Side-chain swaps in a minibinder against a Myxococcia DnaJ domain-containing protein

The target is a DnaJ domain-containing protein from Myxococcia, with this sequence: MSRKKSAYEVLGIASGADDAEIRQAYRRLAGRAHPDRHDADADASADAHERFLEIKAAYEVLIDPVRRTAHDEDPEGVLAAEQYRERRRAQIRRRRNRLRKLYDDRT

The starting minibinder is: SSELFEELKEELREALDEVSKESSPSEVRKALNKVAFRFLKRAEKEGLSEKELKRLAAMAYYMISEIVDKVEEKEEQ

Co-folded model of the target and the binder:
Amino acid sequence: MSRKKSAYEVLGIASGADDAEIRQAYRRLAGRAHPDRHDADADASADAHERFLEIKAAYEVLIDPVRRTAHDEDPEGVLAAEQYRERRRAQIRRRRNRLRKLYDDRT
Amino acid sequence: SSELFEELKEELREALDEVSKESSPSEVRKALNKVAFRFLKRAEKEGLSEKELKRLAAMAYYMISEIVDKVEEKEEQ
């Protein structure tokens, strides 16, 4: 199965969903995937974090009128671009936190 | 076609100039999306078809995303 999902499919909602349906789907899915709901184990937290980023990207695409209209023109491209940016932000934040800790331990 | 694209690009650049240098990438994106939204509504009122509006929205999305990426790179420094 090689089909790429749209933002609607990621949230499990219809393409005609209104803002309330989009927000409700996000709250439901993000609550289950949120890192705080998992043990402090690194592997389980990393998998949950990746799922959370995918859900967040889909939500942010659909809740904004411009992004949703763009997504409806190019669903695979827009969703993939948004997911990539969310993952890149998470990587940069993790690297920045490591560098800060190294400086704090330097004495 | 290309004239609308250049006009949108100019409005986005003007909006970016008005945004505070302390704005987060998320705040920058939100401000630029508002400008793009108003631009699309004007285009709709001027008679662009739904297909043309969707294409313009996709172009706006990618232009805004590029700007936000550059703002994020600046924060990283």
């Amino acid at each position: 199965m090689s089909r790429k999902k749209s933002a609607y499919e990621v949230l499990g909602i219809a393409s005609g969903a209104d803002d309330a349906e989009i927000r409700q789907a996000y709250r439901r899915l993000a609550g289950r995937a949120h890192p705080d709901r998992h043990d402090a184990d690194a592997d389980a937290s990393a998998d949950a974090h990746e799922r959370f980023l995918e859900i967040k990207a889909a939500y942010e695409v659909l809740i904004d009128p411009v992004r949703r209209t763009a997504h409806d023109e190019d669903p695979e491209g827009v969703l993939a671009a948004e997911q990539y940016r969310e993952r890149r932000r998470a990587q940069i934040r993790r690297r920045r936190n490591r560098l800060r800790k190294l400086y704090d331990d330097r004495t | 076609s290309s004239e609308l694209f250049e006009e949108l690009k100019e409005e986005l650049r003007e909006a970016l100039d008005e945004v505070s240098k302390e704005s987060s990438p998320s705040e920058v994106r939100k401000a630029l999306n508002k400008v793009a939204f108003r631009f699309l509504k004007r285009a709709e009122k001027e008679g662009l078809s739904e297909k043309e509006l969707k294409r313009l929205a996709a172009m706006a999305y990618y232009m805004i995303s590029e700007i936000v990426d550059k703002v994020e790179e600046k924060e990283e420094q």

All structures and binding effects described here are computed, and only experiments could confirm them.

The first variant, Arg29→Tyr/Asn33→Ser, scores about level with the starting design. In the binder's second helix, Arg29 lies close to the like charges of target Arg67, Arg85 and Arg89. Tyrosine removes that charge and hydrogen bonds to target Asp64 and Arg67, while Ser33 keeps the asparagine's hydrogen bond to Asp64. The tidier chemistry brings no net gain, so the starting design remains the parent.

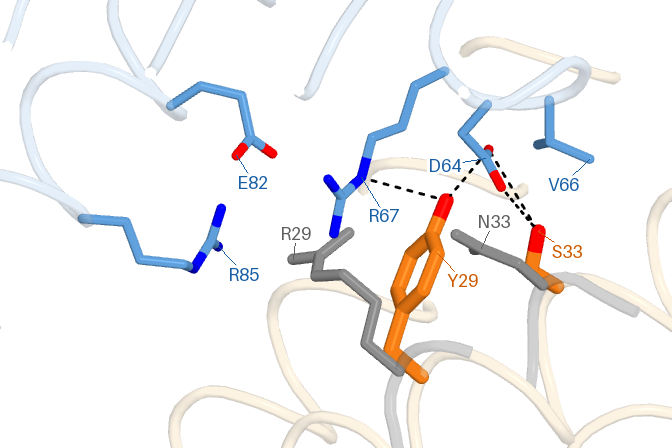
Arg29→Tyr/Asn33→Ser near target Asp64, Arg67 and Arg85, with old side chains in gray, new ones in orange and target residues in blue. The close-ups each come from a single predicted structure, whose polar contacts are dashed; some don't hold up in repeat predictions, and the text doesn't count them.

Asn33→Ser/Lys54→Arg outperforms the parent in silico. Ser33 now only grazes target Asp64 and Val66. In the third helix, Lys54 rested against target Thr69 and Glu73; arginine keeps those contacts, reaches Asp72 and forms a salt bridge with Glu73. Its broad guanidinium group seems well suited to this acidic patch, though the swaps are not tested separately. Both carry forward into the new parent.

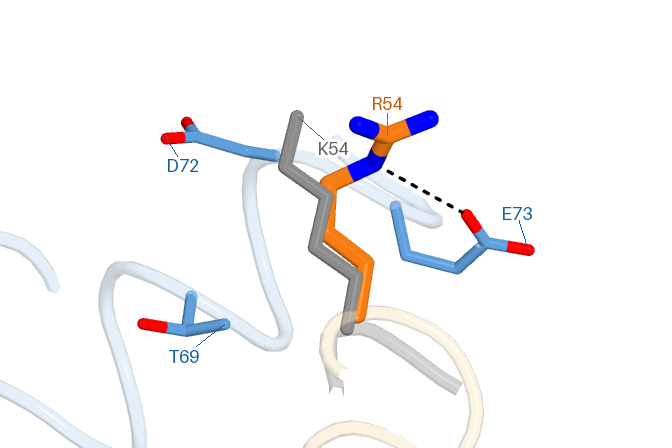
Lys54→Arg beside target Thr69, Asp72 and Glu73.

Arg54→Gln is inferior by the score. Glutamine still lies against target Thr69 and Glu73, but the salt bridge and the contact with Asp72 disappear. This single swap suggests that arginine's charge and reach both matter, and the parent keeps it.

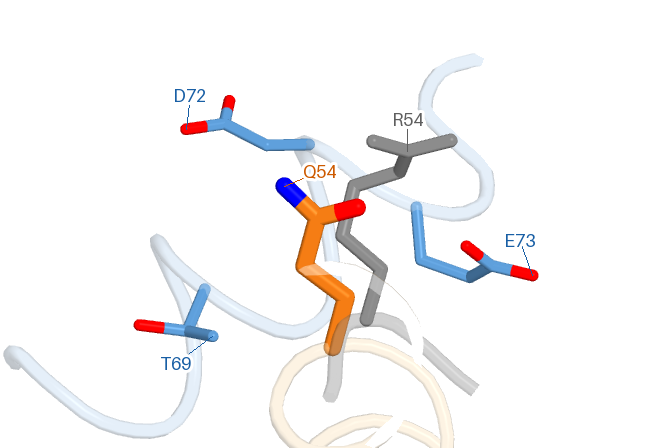
Arg54→Gln with target Thr69, Asp72 and Glu73.

Arg54→Leu/Tyr61→Arg is computed to be highly unfavorable. The binder cannot be placed reliably, so only the old contacts offer clues. Leucine cannot pair with target Glu73, and Tyr61 had nestled among target Arg67, Ala70, Val78 and Ala81 while hydrogen bonding to Glu82. An arginine there would put charge into a partly nonpolar site beside Arg67. Either swap could be responsible.

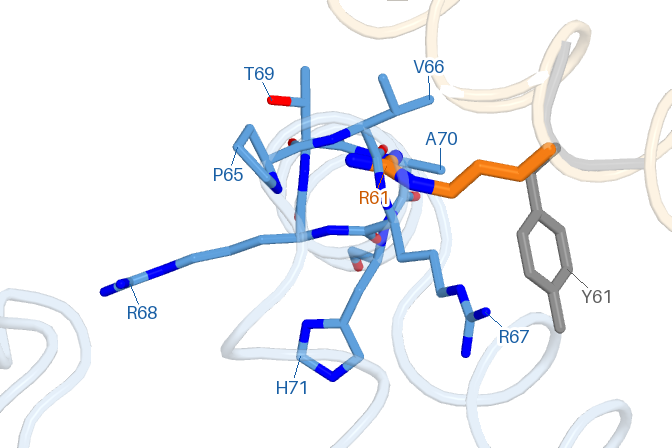
Tyr61→Arg near target Val66, Arg67 and Ala70, with the variant laid onto the parent's pose.

With Ser33→Thr/Tyr61→Leu, the design underperforms badly in silico. No dependable binding mode emerges. Ser33 had little contact to lose, so one suspects that leucine fails to replace the broad ring of Tyr61, although the added methyl group at 33 cannot be ruled out.

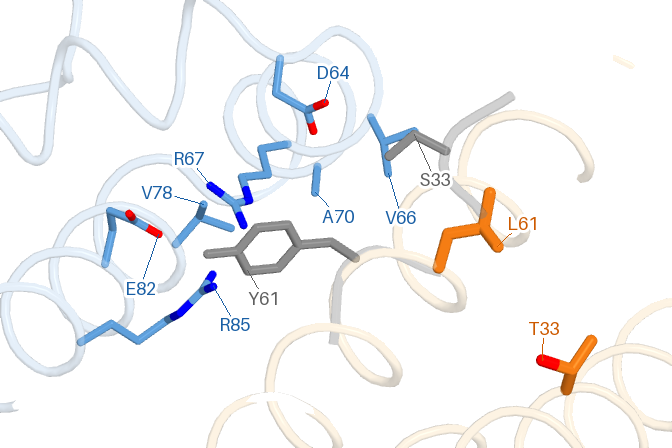
Ser33→Thr/Tyr61→Leu among target Asp64, Arg67, Ala70, Val78 and Glu82.

Arg54→Asn is far inferior by the score. Asparagine touches only target Glu73, giving up Thr69, Asp72 and the salt bridge. It is neutral like glutamine but one methylene shorter, and its larger penalty suggests that length counts in addition to charge.

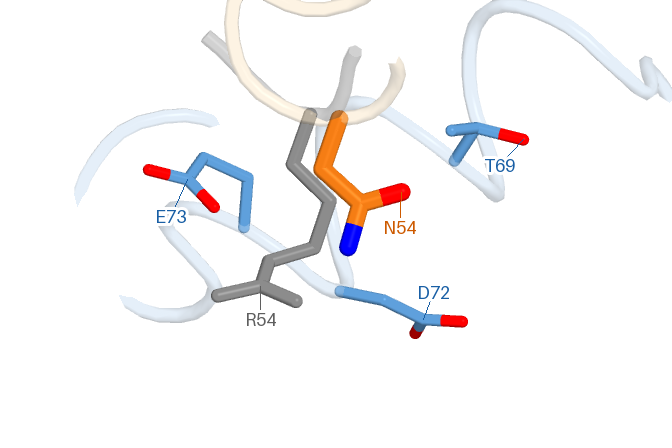
Arg54→Asn opposite target Thr69, Asp72 and Glu73.

Arg54→Ile/Tyr62→Arg underperforms the parent by a wide margin in silico. The model offers no trustworthy arrangement of the complex. Isoleucine cannot make the salt bridge to target Glu73, and the other swap removes a tyrosine that hydrogen bonded to target Asp74 and the backbone of Val78. Their shares of the loss cannot be separated.

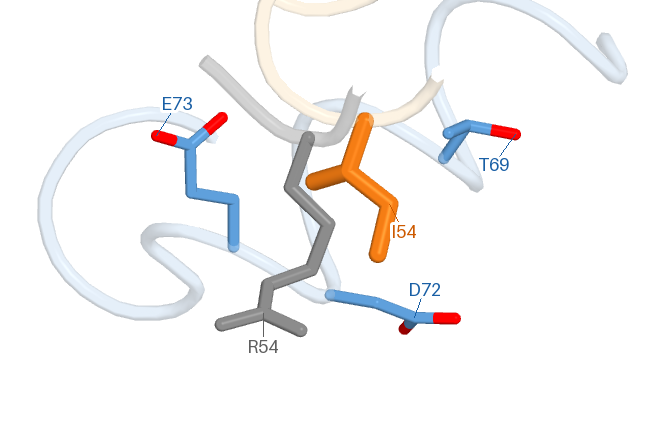
Arg54→Ile near target Thr69, Asp72 and Glu73.

Leu40→His is computed to be strongly unfavorable. Leu40, in the second helix, sits against target Val66. Histidine keeps that contact and adds Thr69, but binder Ala36 comes away from Val66 and Tyr61 no longer packs against target Glu82. A rigid, polar ring is probably a poor partner for the valine and may disturb how the helices sit.

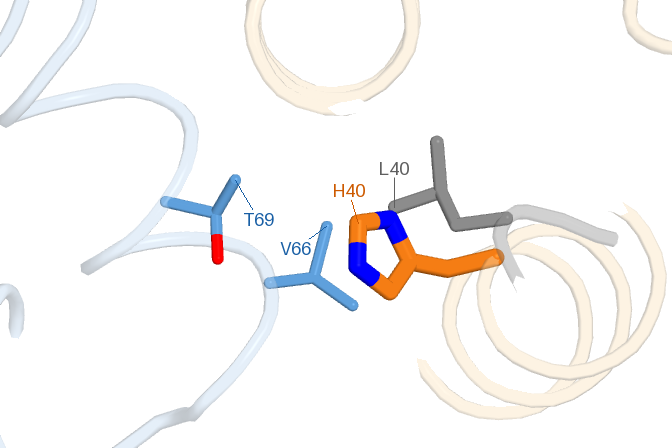
Leu40→His beside target Val66 and Thr69.

Phe37→Leu/Ala58→Val is superior by the score and becomes the parent. Both positions keep their partners: target Pro65 and Val66 for residue 37, and target Ala70 and Glu73 for residue 58. A closer nonpolar fit is plausible, but the contacts do not explain the gain or assign it to either swap. It comes even though binder Tyr62 loses its hydrogen bond to target Asp74, and Arg54 and Tyr61 stop packing against target Asp72 and Glu82, respectively.

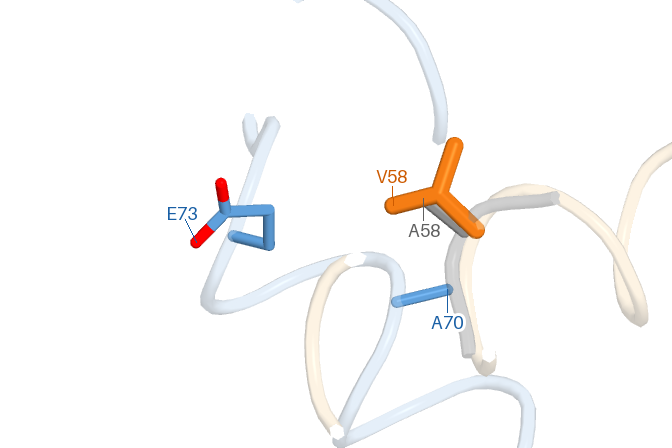
Ala58→Val against target Ala70 and Glu73.

Ala57→Ile/Glu72→Arg falls far below this parent by the score. Isoleucine meets the same target residues as alanine, Thr69 and Ala70, but its bulk may push the helices apart: binder Ala36 loses target Val66, Leu37 loses Pro65, and Lys51 loses its salt bridge to target Glu73. Meanwhile, the swap at binder position 72 turns a salt bridge with target Arg89 into a meeting of like charges. Both changes are plausible liabilities.

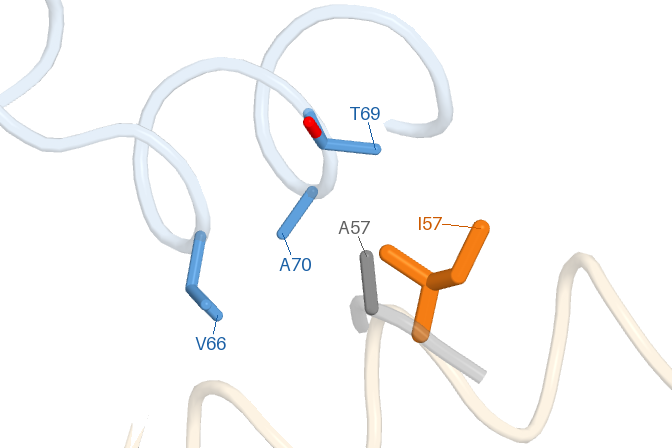
Ala57→Ile next to target Val66, Thr69 and Ala70.

For Val58→Glu/Tyr61→Leu, the computed effect is severely unfavorable. The binder's placement is too uncertain to read new contacts. Glutamate would bring a negative charge up against target Ala70 and Glu73, where valine packed, and leucine again removes the ring at 61, so neither swap can be singled out.

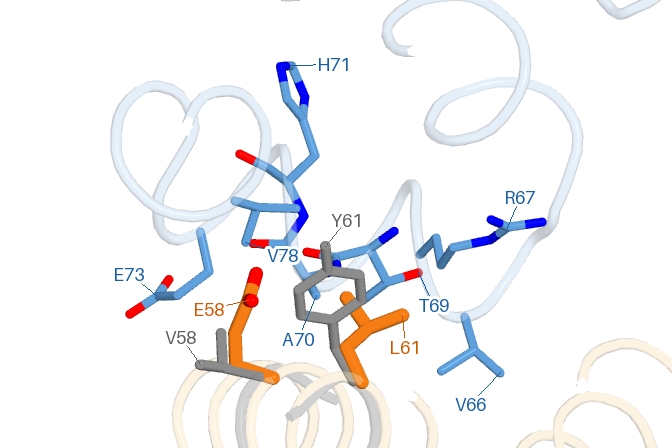
Val58→Glu/Tyr61→Leu near target Arg67, Ala70, Glu73 and Val78, with the variant laid onto the parent's pose.

Asp69→Glu/Glu72→Lys heavily underperforms in silico. In the parent, these third-helix acids form salt bridges with target Arg85 and Arg89, respectively. Glu69 only brushes Arg85, and Lys72 finds no lasting partner. Losing both ion pairs is the likely cost, and even the swap that preserves charge fails to preserve its bridge.

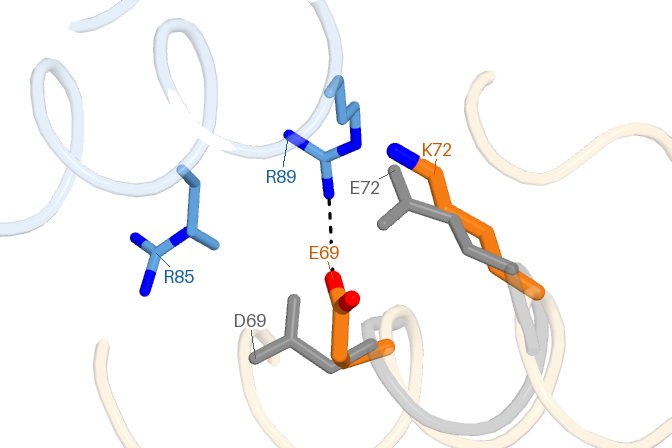
Asp69→Glu/Glu72→Lys facing target Arg85 and Arg89.

Ala36→Lys/Glu76→Tyr is markedly inferior by the score. Near the binder's C-terminus, Tyr76 packs against and hydrogen bonds to target Arg96, which glutamate scarcely reached. However, Lys36 gives up alanine's contact with target Val66, the binder shifts, and Leu37 leaves target Pro65. The new peripheral contact apparently cannot make up for the disturbed nonpolar patch, though either swap might drive the shift.

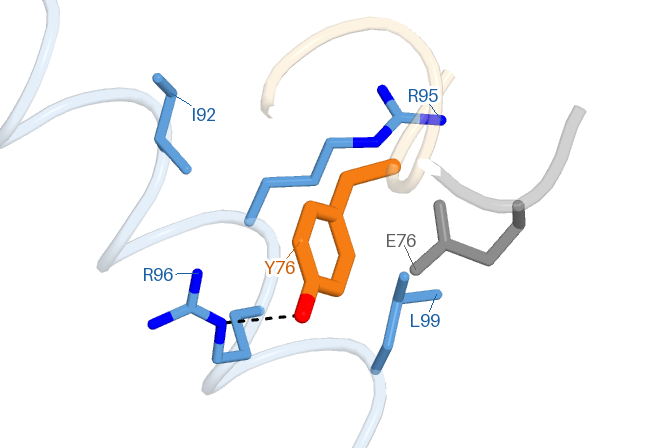
Glu76→Tyr near target Ile92, Arg95, Arg96 and Leu99, with the parent laid onto the new pose.

Arg54→Glu/Ala57→Met is computed to be very unfavorable. No credible docking arrangement is found. Glutamate would face the like charge of target Glu73, its predecessor's salt-bridge partner, and methionine would need room where alanine lies close against target Thr69 and Ala70. Repulsion, crowding or both could account for the result.

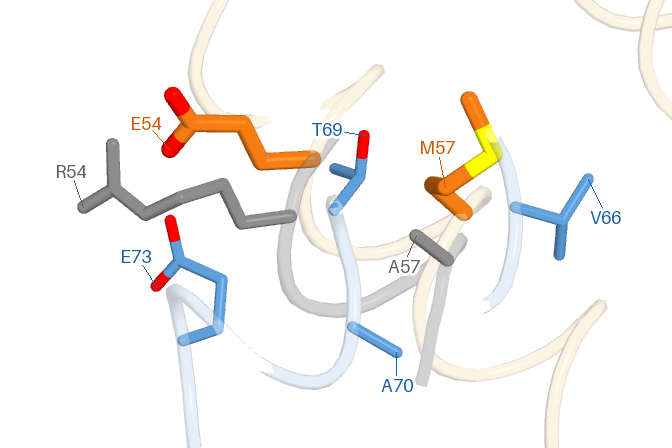
Arg54→Glu/Ala57→Met by target Thr69, Ala70 and Glu73.

Tyr61→Phe outperforms the parent in silico and takes its place. Removing the hydroxyl sacrifices the hydrogen bond to target Glu82, but the ring stays against Arg67, Ala70 and Val78 and now also meets Ala81. Binder Arg29 picks up a salt bridge with Glu82 and moves against target Arg85, while binder Asp69 loses its bridge to that arginine. The ring's nonpolar packing thus appears to be what this site values, with Glu82 able to find another partner.

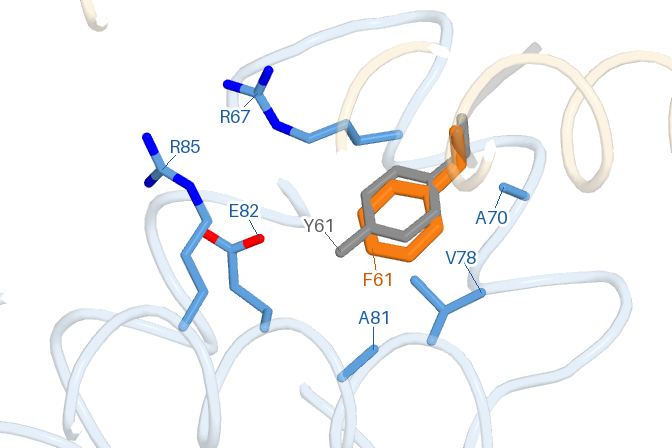
Tyr61→Phe among target Arg67, Ala70, Val78, Ala81 and Glu82.

Arg54→Glu/Tyr62→Met is inferior by a large margin in the score. The binder adopts a different pose, in which Glu54 pairs with target Arg85, away from the Thr69 and Glu73 that arginine contacted. Met62 just skims target Asp74, whereas tyrosine packed on Ala81 and hydrogen bonded to the backbone of Gly77. The new salt bridge evidently does not compensate for losing the original arrangement.

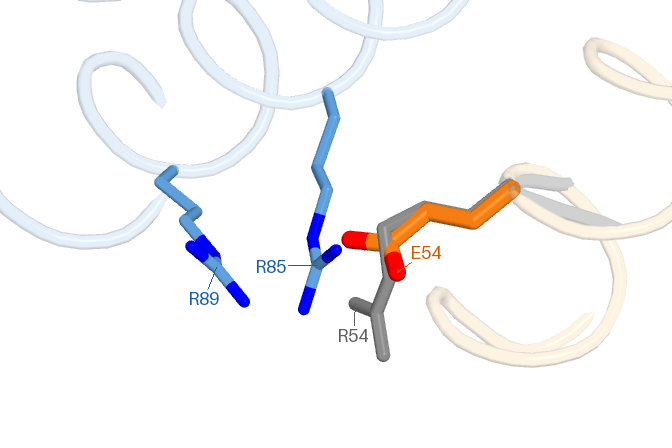
Arg54→Glu near target Arg85 and Arg89, with the parent laid onto the new pose.

Glu73→Phe, at the binder's own position 73, is computed to be unfavorable. Phenylalanine lies across target Arg88, Arg89 and Ile92, but forfeits glutamate's salt bridge with Arg88. Binder Glu72 also loses its bridge to Arg88, although Asp69 regains one to Arg85. This basic stretch seems to reward charge pairing more than added packing.

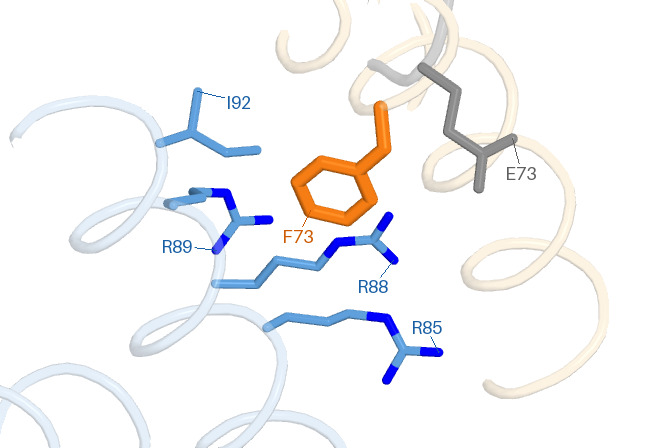
Binder Glu73→Phe against target Arg88, Arg89 and Ile92.

Arg29→Lys/Phe61→Ala underperforms drastically in silico. The complex has no reliable modelled geometry. Alanine would leave the ring's site on target Arg67, Ala70, Val78 and Ala81 largely empty, which is the likelier cause, but lysine may also fail to reproduce the pairing of Arg29 with target Glu82.

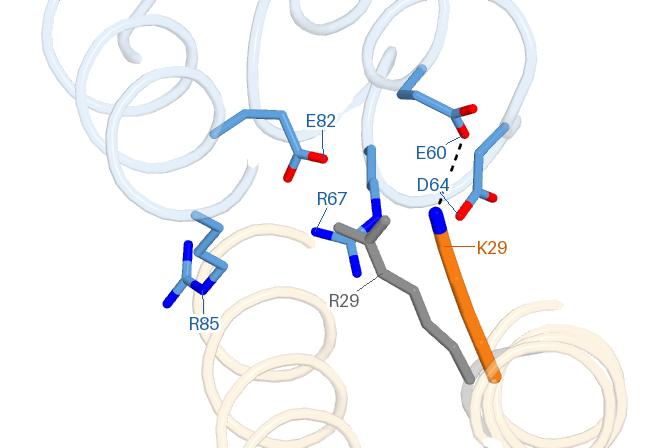
Arg29→Lys near target Asp64, Arg67, Glu82 and Arg85.

Leu40→Arg/Glu73→Leu is much inferior by the score. Arg40 abandons target Val66 and hardly reaches Thr69, while Leu73 loses the salt bridge to target Arg88 without gaining a stable contact. Binder Ala36 also leaves Val66, and Arg29 loses its bridge to target Glu82. Charge has been added at a nonpolar patch and removed at a basic one, and both probably contribute.

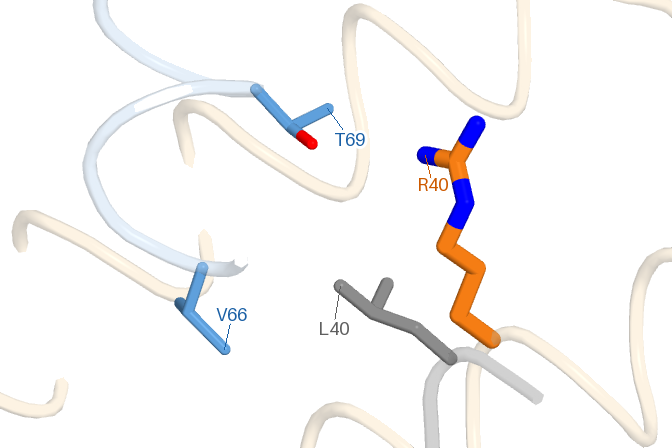
Leu40→Arg near target Val66 and Thr69.

The best design overall is the Tyr61→Phe variant, which carries Asn33→Ser/Phe37→Leu/Lys54→Arg/Ala58→Val/Tyr61→Phe. It is far superior to the start by the score, and its interface is predicted with confidence. Its sequence is: SSELFEELKEELREALDEVSKESSPSEVRKALSKVALRFLKRAEKEGLSEKELRRLAVMAFYMISEIVDKVEEKEEQ

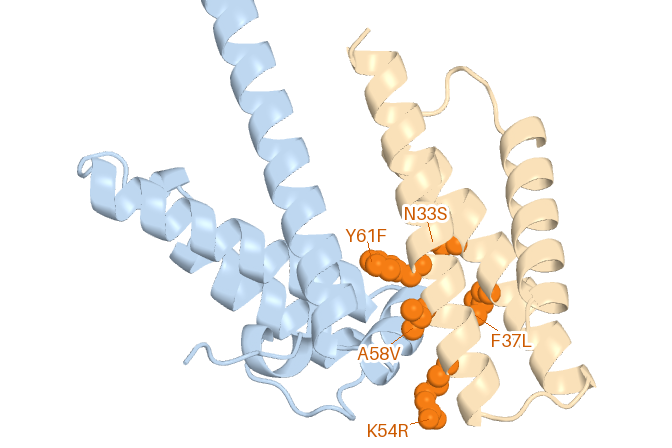
The final complex, with the target in pale blue, the binder in pale orange and side chains that differ from the start as orange spheres.

The predictions favor a binder with a nonpolar center and matched charges on either side. At the center, an aromatic ring at binder position 61, best as phenylalanine, fills the site formed by target Arg67, Ala70, Val78 and Ala81. Ala36, Leu37 and Leu40 cover the target's Pro65 and Val66 patch, and the compact Ala57 and Val58 sit against target Ala70. Tyr62 adds a hydrogen bond to the target backbone, Ser33 adds one to Arg67, and Arg29 pairs with Glu82.

On one side, target Glu73 favors a long, positive side chain at binder position 54, with arginine preferred and Lys51 assisting. On the other, target Arg85, Arg88 and Arg89 favor acids at binder positions 69, 72 and 73. The predictions argue most directly against shortening or neutralizing residue 54, putting a polar residue at 40, or trading the acid at 73 for a hydrophobe. From paired swaps, and so less certainly, they also discourage removing the ring at 61 or 62, enlarging 36 or 57, placing an acid at 54 or 58, and making 72 positive.